# A nanobody against a LuxR-type regulator

A phenylalanine on one of the target's helices is the landmark of this site, which also takes in neighbouring helices and short loops. The target is a LuxR C-terminal-related transcriptional regulator from Desulfovibrionaceae, possibly just one domain of it, and the binder is a nanobody.

Target sequence: MRVIASELATNISELTLTSRGKEVFELALEGKTISEISKLLCISFSGVLRHREKMLEENACHSMNELIAKYYGLFSSSSETTHCTGN

Starting nanobody: QVQLVESGGGLVQAGGSLRLSCAASGRTDSINLMGWFRQAPGKEREFVAVVEWRDGITDYAHSVKGRFTISRDNAKNTVYLQMNSLKPEDTAVYYCAVEGYDDSGYAQLYWGQGTQVTVSS

Folding the sequences together gives this model.
């Protein structure tokens, strides 16, 4: 059972994200750590953390788990079939 | 599912020092970084300091550079914040944070309960 990464990425635009915030979120969805994102985007640890905090606030979330769940909820709402459920 | 226990907070006079500790337990085999945030009454929580768990690379908020030092003891899964030259504006609840992977493979930030630091003039 696989969810294709490109299908997940199509729903990112429905979150409230800055341009830089979108880049941070996309890397977070790939499983990148704050350190890895810092290196890939050439911004400090504190900059990555600030983007993560800002995206949580702007989307009324308390954690990246909640934001990711909101993102998957947008995906699930556009499809009646969920690939991750054990039907 | 990382549990964090902060300690070392308290009341100190301006110019004084405190050392905070935060021990992680539970799922600690995937810790990527640990750090400190703080929240003063009526203000948003703000970043203080972070240390990358494997490389020891650190970063600091501008307001604390030169006064605060973050360090780690990987064997004890513990991070420390040495706070010197404390000012009344450093008064806040200090929260430990840890980044680690969840079961789905995403890096998540987990929070401690906080420890009060009060700096009197």
């Amino acid at each position: 059972m696989r969810v294709i990464a490109s299908e997940l990425a199509t729903n990112i635009s429905e979150l409230t994200l800055t341009s830089r915030g979108k880049e941070v979120f996309e890397l977070a969805l790939e499983g990148k750590t704050i350190s890895e994102i810092s290196k890939l985007l050439c911004i400090s640890f504190s900059g990555v953390l600030r983007h993560r905090e800002k995206m949580l606030e702007e989307n009324a979330c308390h954690s990246m788990n909640e934001l990711i769940a909101k993102y998957y909820g947008l995906f699930s709402s556009s499809s009646e079939t969920t690939h991750c459920t054990g039907n | 599912q990382v549990q964090l226990v902060e300690s070392g907070g308290g009341l100190v006079q301006a110019g004084g020092s405190l050392r905070l500790s935060c021990a992680a337990s539970g799922r600690t085999d995937s810790i990527n970084l640990m750090g400190w945030f703080r929240q003063a009454p009526g203000k948003e929580r703000e970043f203080v300091a972070v240390v990358e768990w494997r490389d020891g690379i650190t970063d600091y908020a501008h307001s604390v550079k030169g006064r605060f030092t973050i360090s780690r003891d990987n064997a004890k899964n513990t991070v420390y914040l040495q706070m010197n030259s404390l000012k009344p504006e450093d008064t806040a609840v200090y929260y430990c944070a840890v980044e680690g992977y969840d079961d789905s493979g995403y890096a998540q930030l987990y929070w401690g309960q906080g420890t009060q630091v009060t700096v009197s003039s």

All structures and outcomes here come from computation, not from experiment. Residues are numbered sequentially along each chain, without an antibody numbering scheme. Every swap is in the binder, and each variant is built on the best design so far and compared with it.

## Around target T33 and S35

Binder N32, in CDR1, rests against target T33. Suppose N32Y were present: would the nanobody be a poorer predicted binder?

Result: Yes, a far poorer one, and the starting design stays. The variant cannot be placed reliably on the target, so there are no contacts to explain the loss.

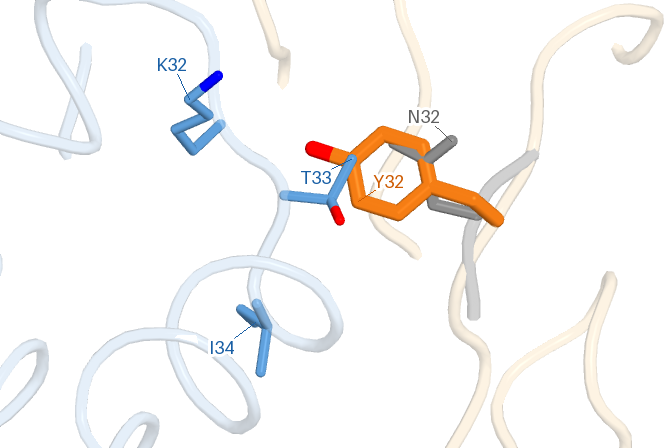
N32Y overlaid on the earlier pose near target K32, T33 and I34, with the old side chain gray, the new one orange and target residues blue. The close-ups each come from a single predicted structure, whose polar contacts are dashed; the text counts only contacts that most of the models share.

Binder A107, in CDR3, just brushes target K32, T33, R52 and M64. True or false: A107Q strengthens predicted binding.

Result: False; predicted binding gets much weaker, and the swap is dropped. No dependable binding arrangement emerges. With several target residues already close to the alanine, there is probably too little room for glutamine.

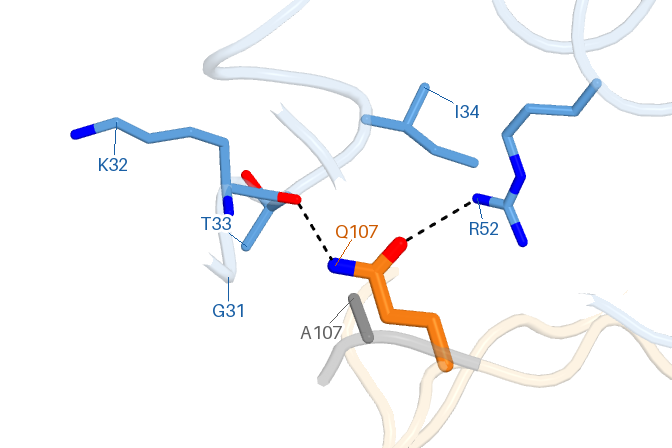
A107Q beside target K32, T33, I34 and R52.

Binder E52, in CDR2, lies against target S35 and hydrogen-bonds to it. How does E52S affect the computed favourability of binding?

Result: It goes up, and E52S is carried forward. The serine gives up S35 and sits against target F45, while the backbone of binder A107 gains a hydrogen bond to target R52. A short, neutral side chain may let the nanobody settle more closely around the aromatic ring.

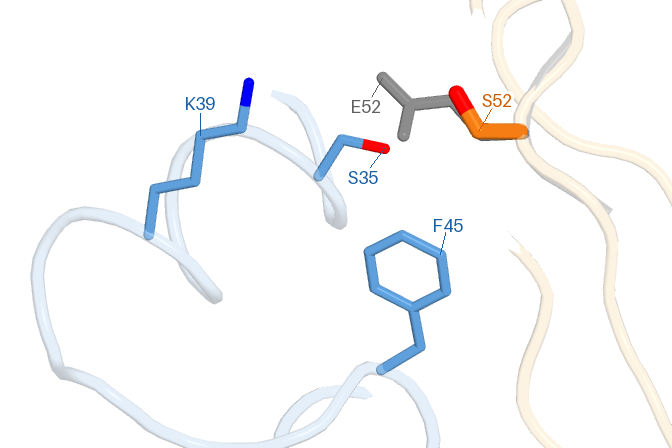
E52S with target S35, K39 and F45.

In CDR3, binder Y101 hydrogen-bonds to the backbone of target G31 and leans on T33. Binder A107 also touches T33, and its backbone bonds to target R52. Would Y101K/A107S be expected to bind less well than the best design so far?

Result: No, it is predicted to bind better, and both swaps are kept. The bonds to G31 and R52 survive, both positions let go of T33, and binder N32 gains a hydrogen bond to target S35. Serine is probably small enough for this tight spot, but neither swap can be credited separately.

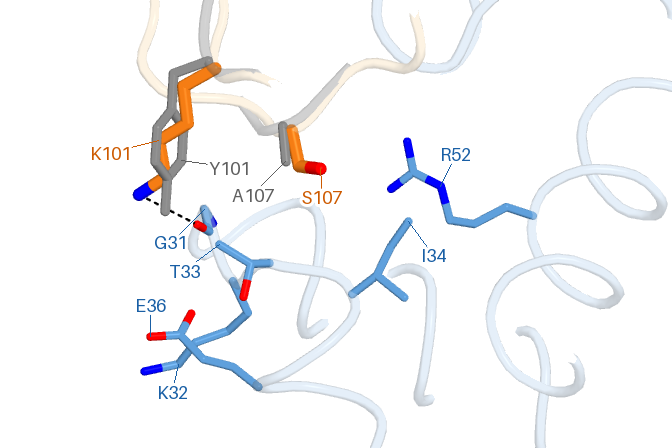
Y101K/A107S among target G31, T33, E36 and R52.

Binder S107 reaches target R52 through a backbone hydrogen bond. Suppose S107L were present: would modelled binding be poorer?

Result: Yes, far poorer, so serine stays. No trustworthy complex is found. Leucine and glutamine differ in polarity yet fare equally badly here, which points to size as the problem.

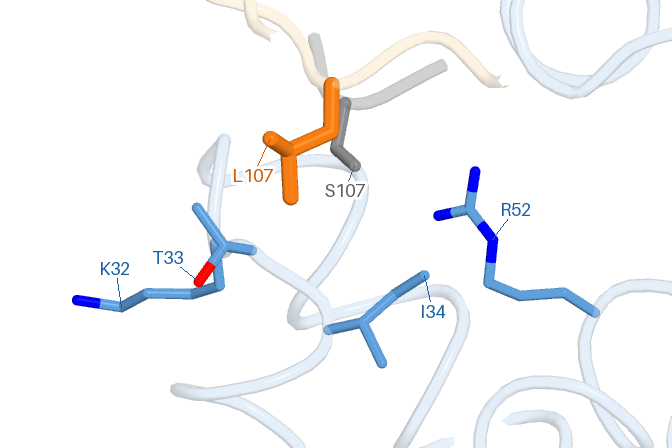
S107L overlaid on the earlier pose, near target T33, I34 and R52.

## CDR3 and the target's helices

Binder Y106 lies across target L29 and I68. True or false: Y106R strengthens predicted binding.

Result: False; predicted binding falls sharply, and tyrosine is retained. Arginine keeps only the I68 contact. Binder D102 gains a hydrogen bond to target N65, but binder S107 loses its bond to target R52 and binder Q108 leaves target M64. A flexible, charged side chain probably covers this hydrophobic patch poorly, unsettling the loop.

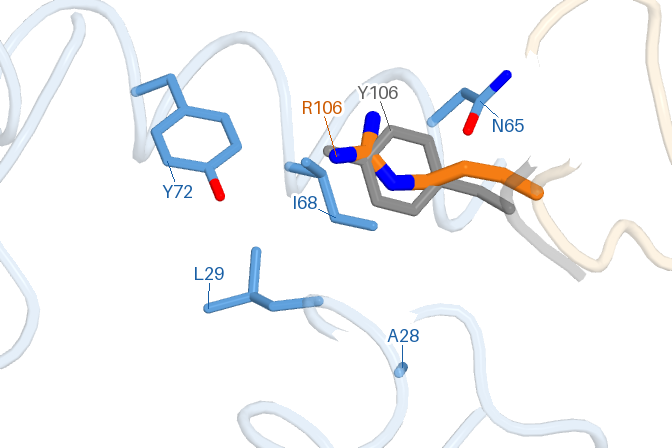
Y106R facing target L29, N65, I68 and Y72.

Binder G105 grazes target G31, while binder Q108 nestles against target M64 and N65 and hydrogen-bonds to the backbone of both. What does G105Y/Q108T do to the computed favourability of binding?

Result: It goes down, and neither swap is kept. The tyrosine meets target E30 and G31 and bonds to the E30 backbone. The threonine only touches N65, and binder N32 loses its bond to target S35. Threonine may be too short to replace glutamine's hydrogen bonds, though losing the flexible glycine could also matter.

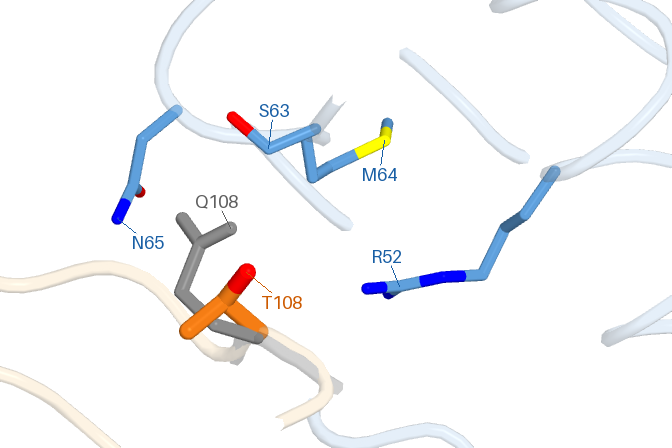
Q108T beside target S63, M64 and N65.

Binder I57, in CDR2, touches target F45, and binder L109, in CDR3, touches target L49. Would I57T/L109F be expected to bind less well than the best design so far?

Result: Yes, less well in the prediction, so the pair is set aside. Threonine still meets F45, and phenylalanine reaches target I34 as well as L49. The contacts do not explain the decline, although threonine offers F45 less nonpolar surface.

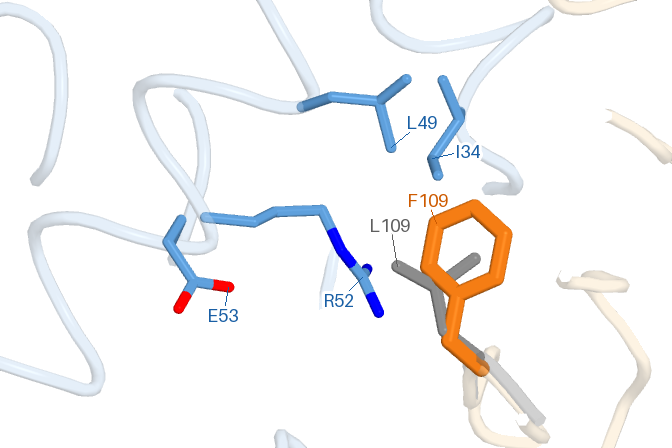
L109F among target I34, L49, R52 and E53.

Binder E99, in CDR3, presses against target T33 and I34 and hydrogen-bonds to the I34 backbone. Suppose E99A were present: would this be a poorer predicted binder?

Result: Yes, much poorer, and glutamate stays. The variant has no convincing placement on the target. Alanine's methyl group cannot accept a hydrogen bond from a backbone amide, so the swap probably removes an anchor.

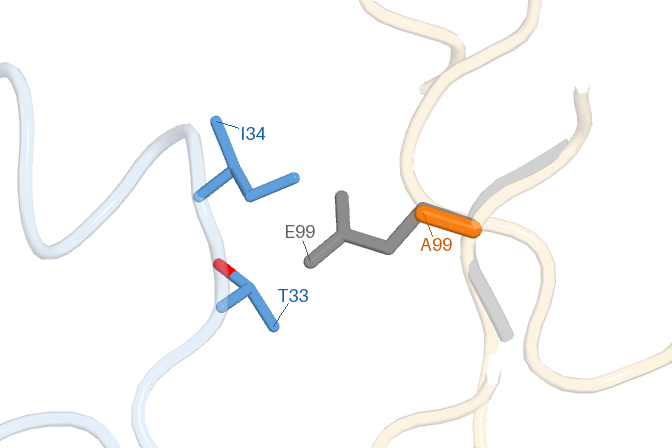
E99A overlaid on the earlier pose, next to target T33 and I34.

## The loops facing target F45 and T33

Binder D59, in CDR2, touches target F45 and hydrogen-bonds to the backbone of F45 and S46 and to the S46 side chain. Binder Y106 covers target L29 and I68. True or false: D59N/Y106I strengthens predicted binding.

Result: False; predicted binding is far weaker, and both swaps are discarded. How the chains would meet is left uncertain. Asparagine lacks the negative charge that suits backbone amides at the start of a helix, and isoleucine lacks the ring, so either could be responsible.

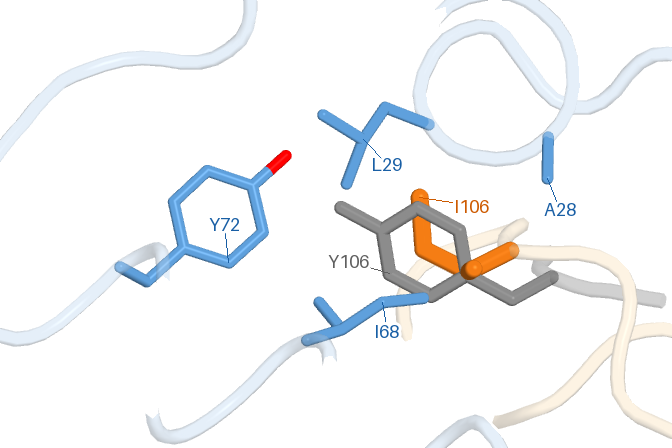
Y106I near target A28, L29, I68 and Y72.

Binder N32 now touches target T33 and hydrogen-bonds to S35, while binder G100, in CDR3, has no lasting target contact. How is the computed favourability of binding affected by N32Y/G100Q?

Result: It goes up, and both swaps are carried forward. Tyrosine keeps the T33 contact without the S35 bond, glutamine makes no consistent contact, and binder L109 slips off target L49. These contacts do not account for the gain. N32Y alone was very unfavourable in the starting design, so its effect seems to depend on G100Q, the swaps adopted in between, or both.

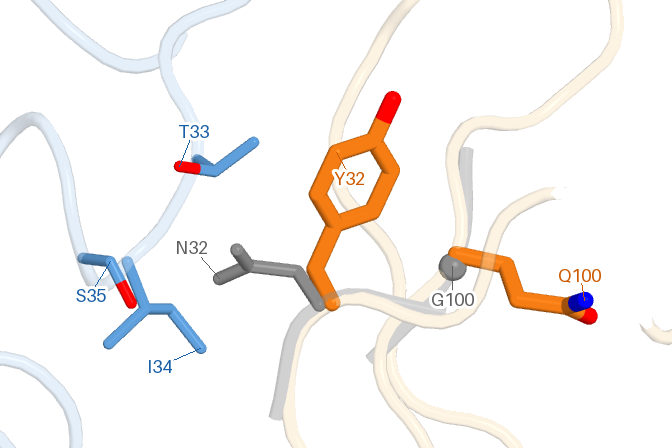
N32Y/G100Q with target T33, I34 and S35.

Binder S52 sits against target F45, and binder D59 makes its hydrogen bonds to target F45 and S46. Would S52Y/D59T be expected to bind less well than the best design so far?

Result: Yes, far less well by prediction, and neither swap is adopted. No reliable complex emerges. Tyrosine may crowd F45 and threonine cannot stand in for a carboxylate, but this variant does not separate the two effects.

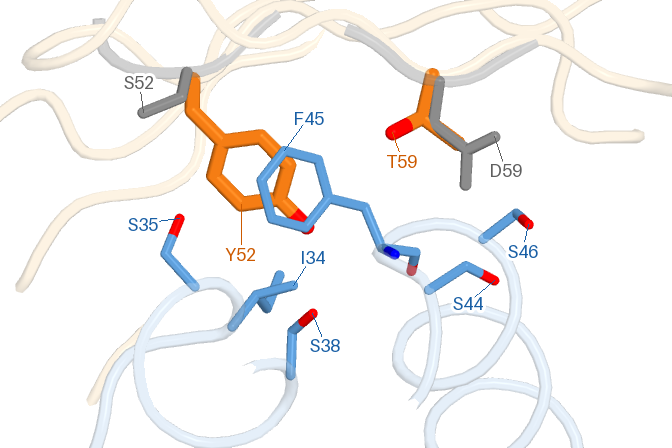
S52Y/D59T overlaid on the earlier pose, near target S35, S44, F45 and S46.

Binder S52 and D59 both touch target F45, with D59 also bonded to it and to S46. Suppose S52T/D59E were present: would modelled binding be poorer?

Result: No, about as good as before, and the best design so far is unchanged. Threonine still meets F45, and glutamate preserves the hydrogen bonds while also touching target S44. Binder L109 picks up target I34, and binder L33 loses F45. Keeping one residue small and the other acidic appears to be enough.

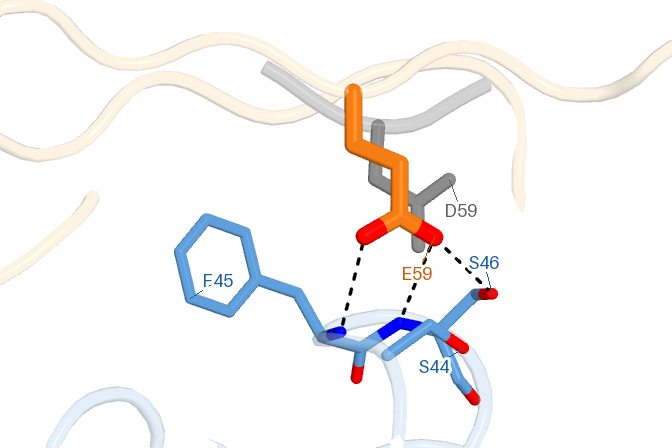
D59E beside target S44, F45 and S46.

Binder S52 has target F45 as its partner. True or false: S52Y alone strengthens predicted binding.

Result: False; predicted binding drops steeply, and serine stays. Tyrosine touches target S35 and F45, and binder L109 reaches target I34. However, binder I57 and D59 no longer pack against F45, and D59 loses its bond to the target S46 backbone. The large ring seems to gain its contacts by displacing its neighbours.

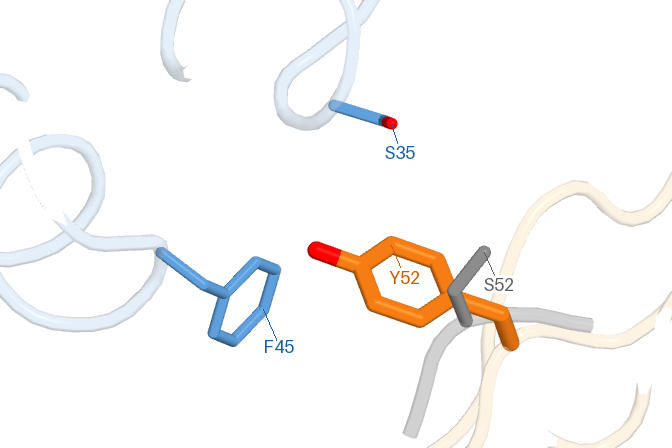
S52Y with target S35 and F45.

## The surface from target L29 to I34

Binder Y106 spans target L29 and I68, while binder L109 only skims target I34, L49 and R52. What happens to the computed favourability of binding with Y106P/L109Y?

Result: It goes down a long way, and the pair is rejected. Proline touches only I68. The new tyrosine meets I34 and L49 and binder K101 settles against target G31, but binder F37 loses target L49. Uncovering L29 and stiffening the loop may hurt, as may competition with F37.

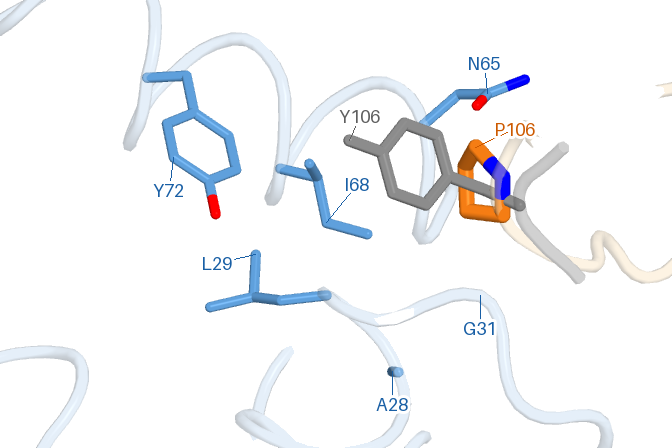
Y106P near target A28, L29, I68 and Y72.

Binder L33, in CDR1, contacts target I34 and F45, and binder Y106 rests on target L29 and I68. Would L33Y/Y106W be expected to bind less well than the best design so far?

Result: Yes, predicted binding is far weaker, and the original residues stay. The variant finds no well-defined position on the target. Both swaps add bulk where the surfaces already meet, so crowding at either is plausible.

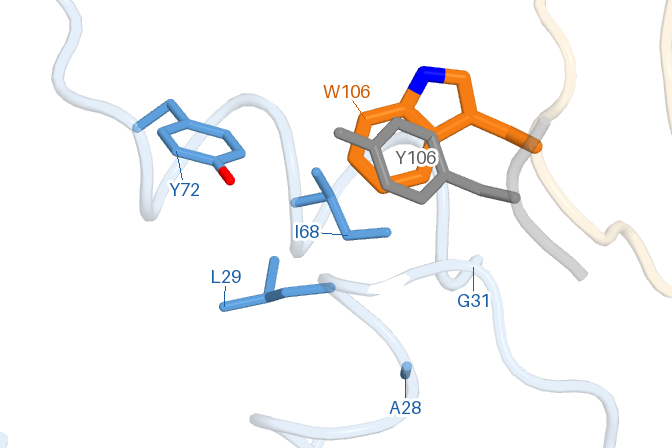
Y106W overlaid on the earlier pose, near target L29, I68 and Y72.

Binder D59 hydrogen-bonds to target F45 and S46, and binder E99 lies against target T33 and I34, bonding to the I34 backbone. Suppose D59Q/E99Y were present: would this be a poorer predicted binder?

Result: Yes, far poorer, and neither swap is kept. The complex cannot be modelled with confidence. Two carboxylates that bond to the target's backbone vanish together, a likely cause whose shares cannot be separated.

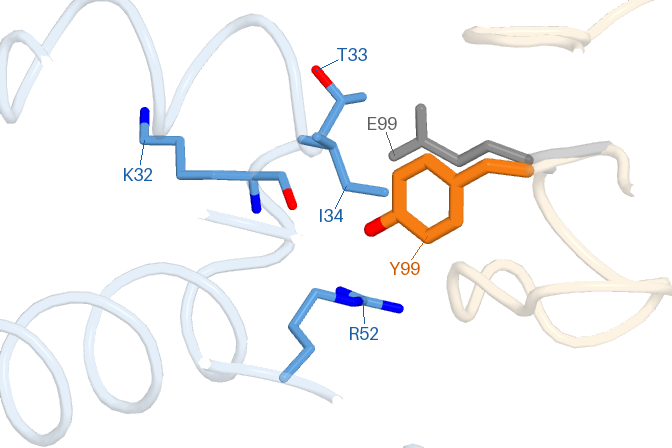
E99Y overlaid on the earlier pose, near target K32, T33, I34 and R52.

Binder E99 bonds to the backbone of target I34, and the backbone of binder S107 bonds to target R52. True or false: E99A/S107L strengthens predicted binding.

Result: False; predicted binding is much weaker, and the variant is dropped. Again no credible complex appears. Each swap was very damaging alone in an earlier design, and nothing suggests that the space freed by alanine accommodates the leucine.

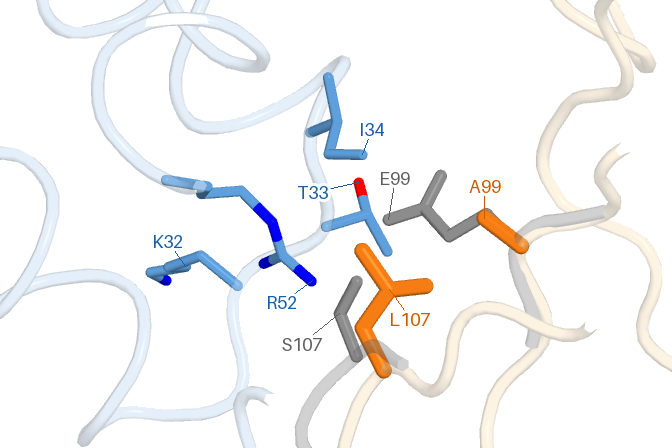
E99A/S107L overlaid on the earlier pose, near target T33, I34 and R52.

Binder K101 hydrogen-bonds to the backbone of target G31, which binder G105 lightly touches. How does K101Y/G105Q affect the computed favourability of binding?

Result: It goes down, so lysine and glycine remain. Tyrosine keeps the hydrogen bond and adds packing against target G31 and T33, while glutamine only grazes G31. The contacts leave the loss unexplained, though both variants that replace G105 fare worse, hinting that the loop prefers glycine.

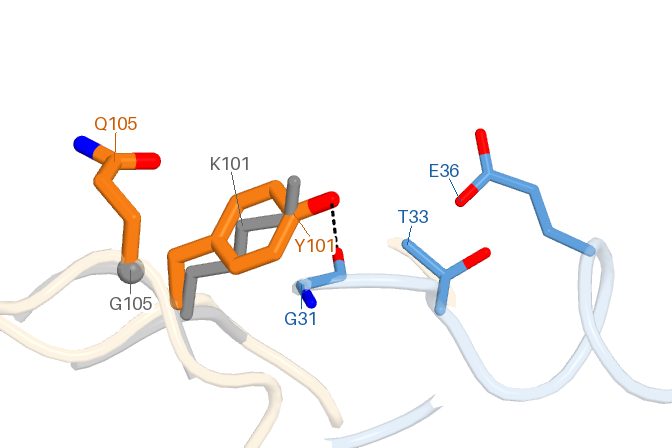
K101Y/G105Q with target G31, T33 and E36.

## The whole interface

The best design overall carries N32Y/E52S/G100Q/Y101K/A107S. It is predicted to bind far better than the starting nanobody, with a confidently modelled interface.

Final nanobody: QVQLVESGGGLVQAGGSLRLSCAASGRTDSIYLMGWFRQAPGKEREFVAVVSWRDGITDYAHSVKGRFTISRDNAKNTVYLQMNSLKPEDTAVYYCAVEQKDDSGYSQLYWGQGTQVTVSS

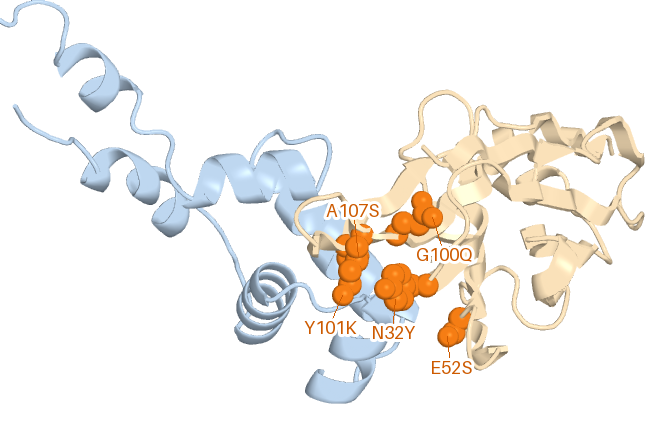
The final complex, with the target pale blue, the binder pale orange and the side chains that differ from the start as orange spheres.

The predictions favor surrounding target F45 with compact side chains: binder L33, V50, I57 and a small residue at 52, either serine or, alongside D59E, threonine. Binder framework residues F37 and F47 cover target L49, and binder R45 forms a salt bridge with target E53.

They also favor hydrogen bonds to the target's backbone, from glutamate at binder 99 to I34 and from an acidic residue at binder 59 to F45 and S46. Binder Q108 does similar work at target N65, although 59 and 108 were only changed together with other positions. Tyrosine at binder 106 outperforms every variant replacing it over target L29 and I68, and binder 107 suits alanine or serine, with its backbone bonded to target R52.

What the predictions disfavor is bulk at binder 52 or 107, loss of either carboxylate, and extra aromatic contacts that come at the expense of existing ones.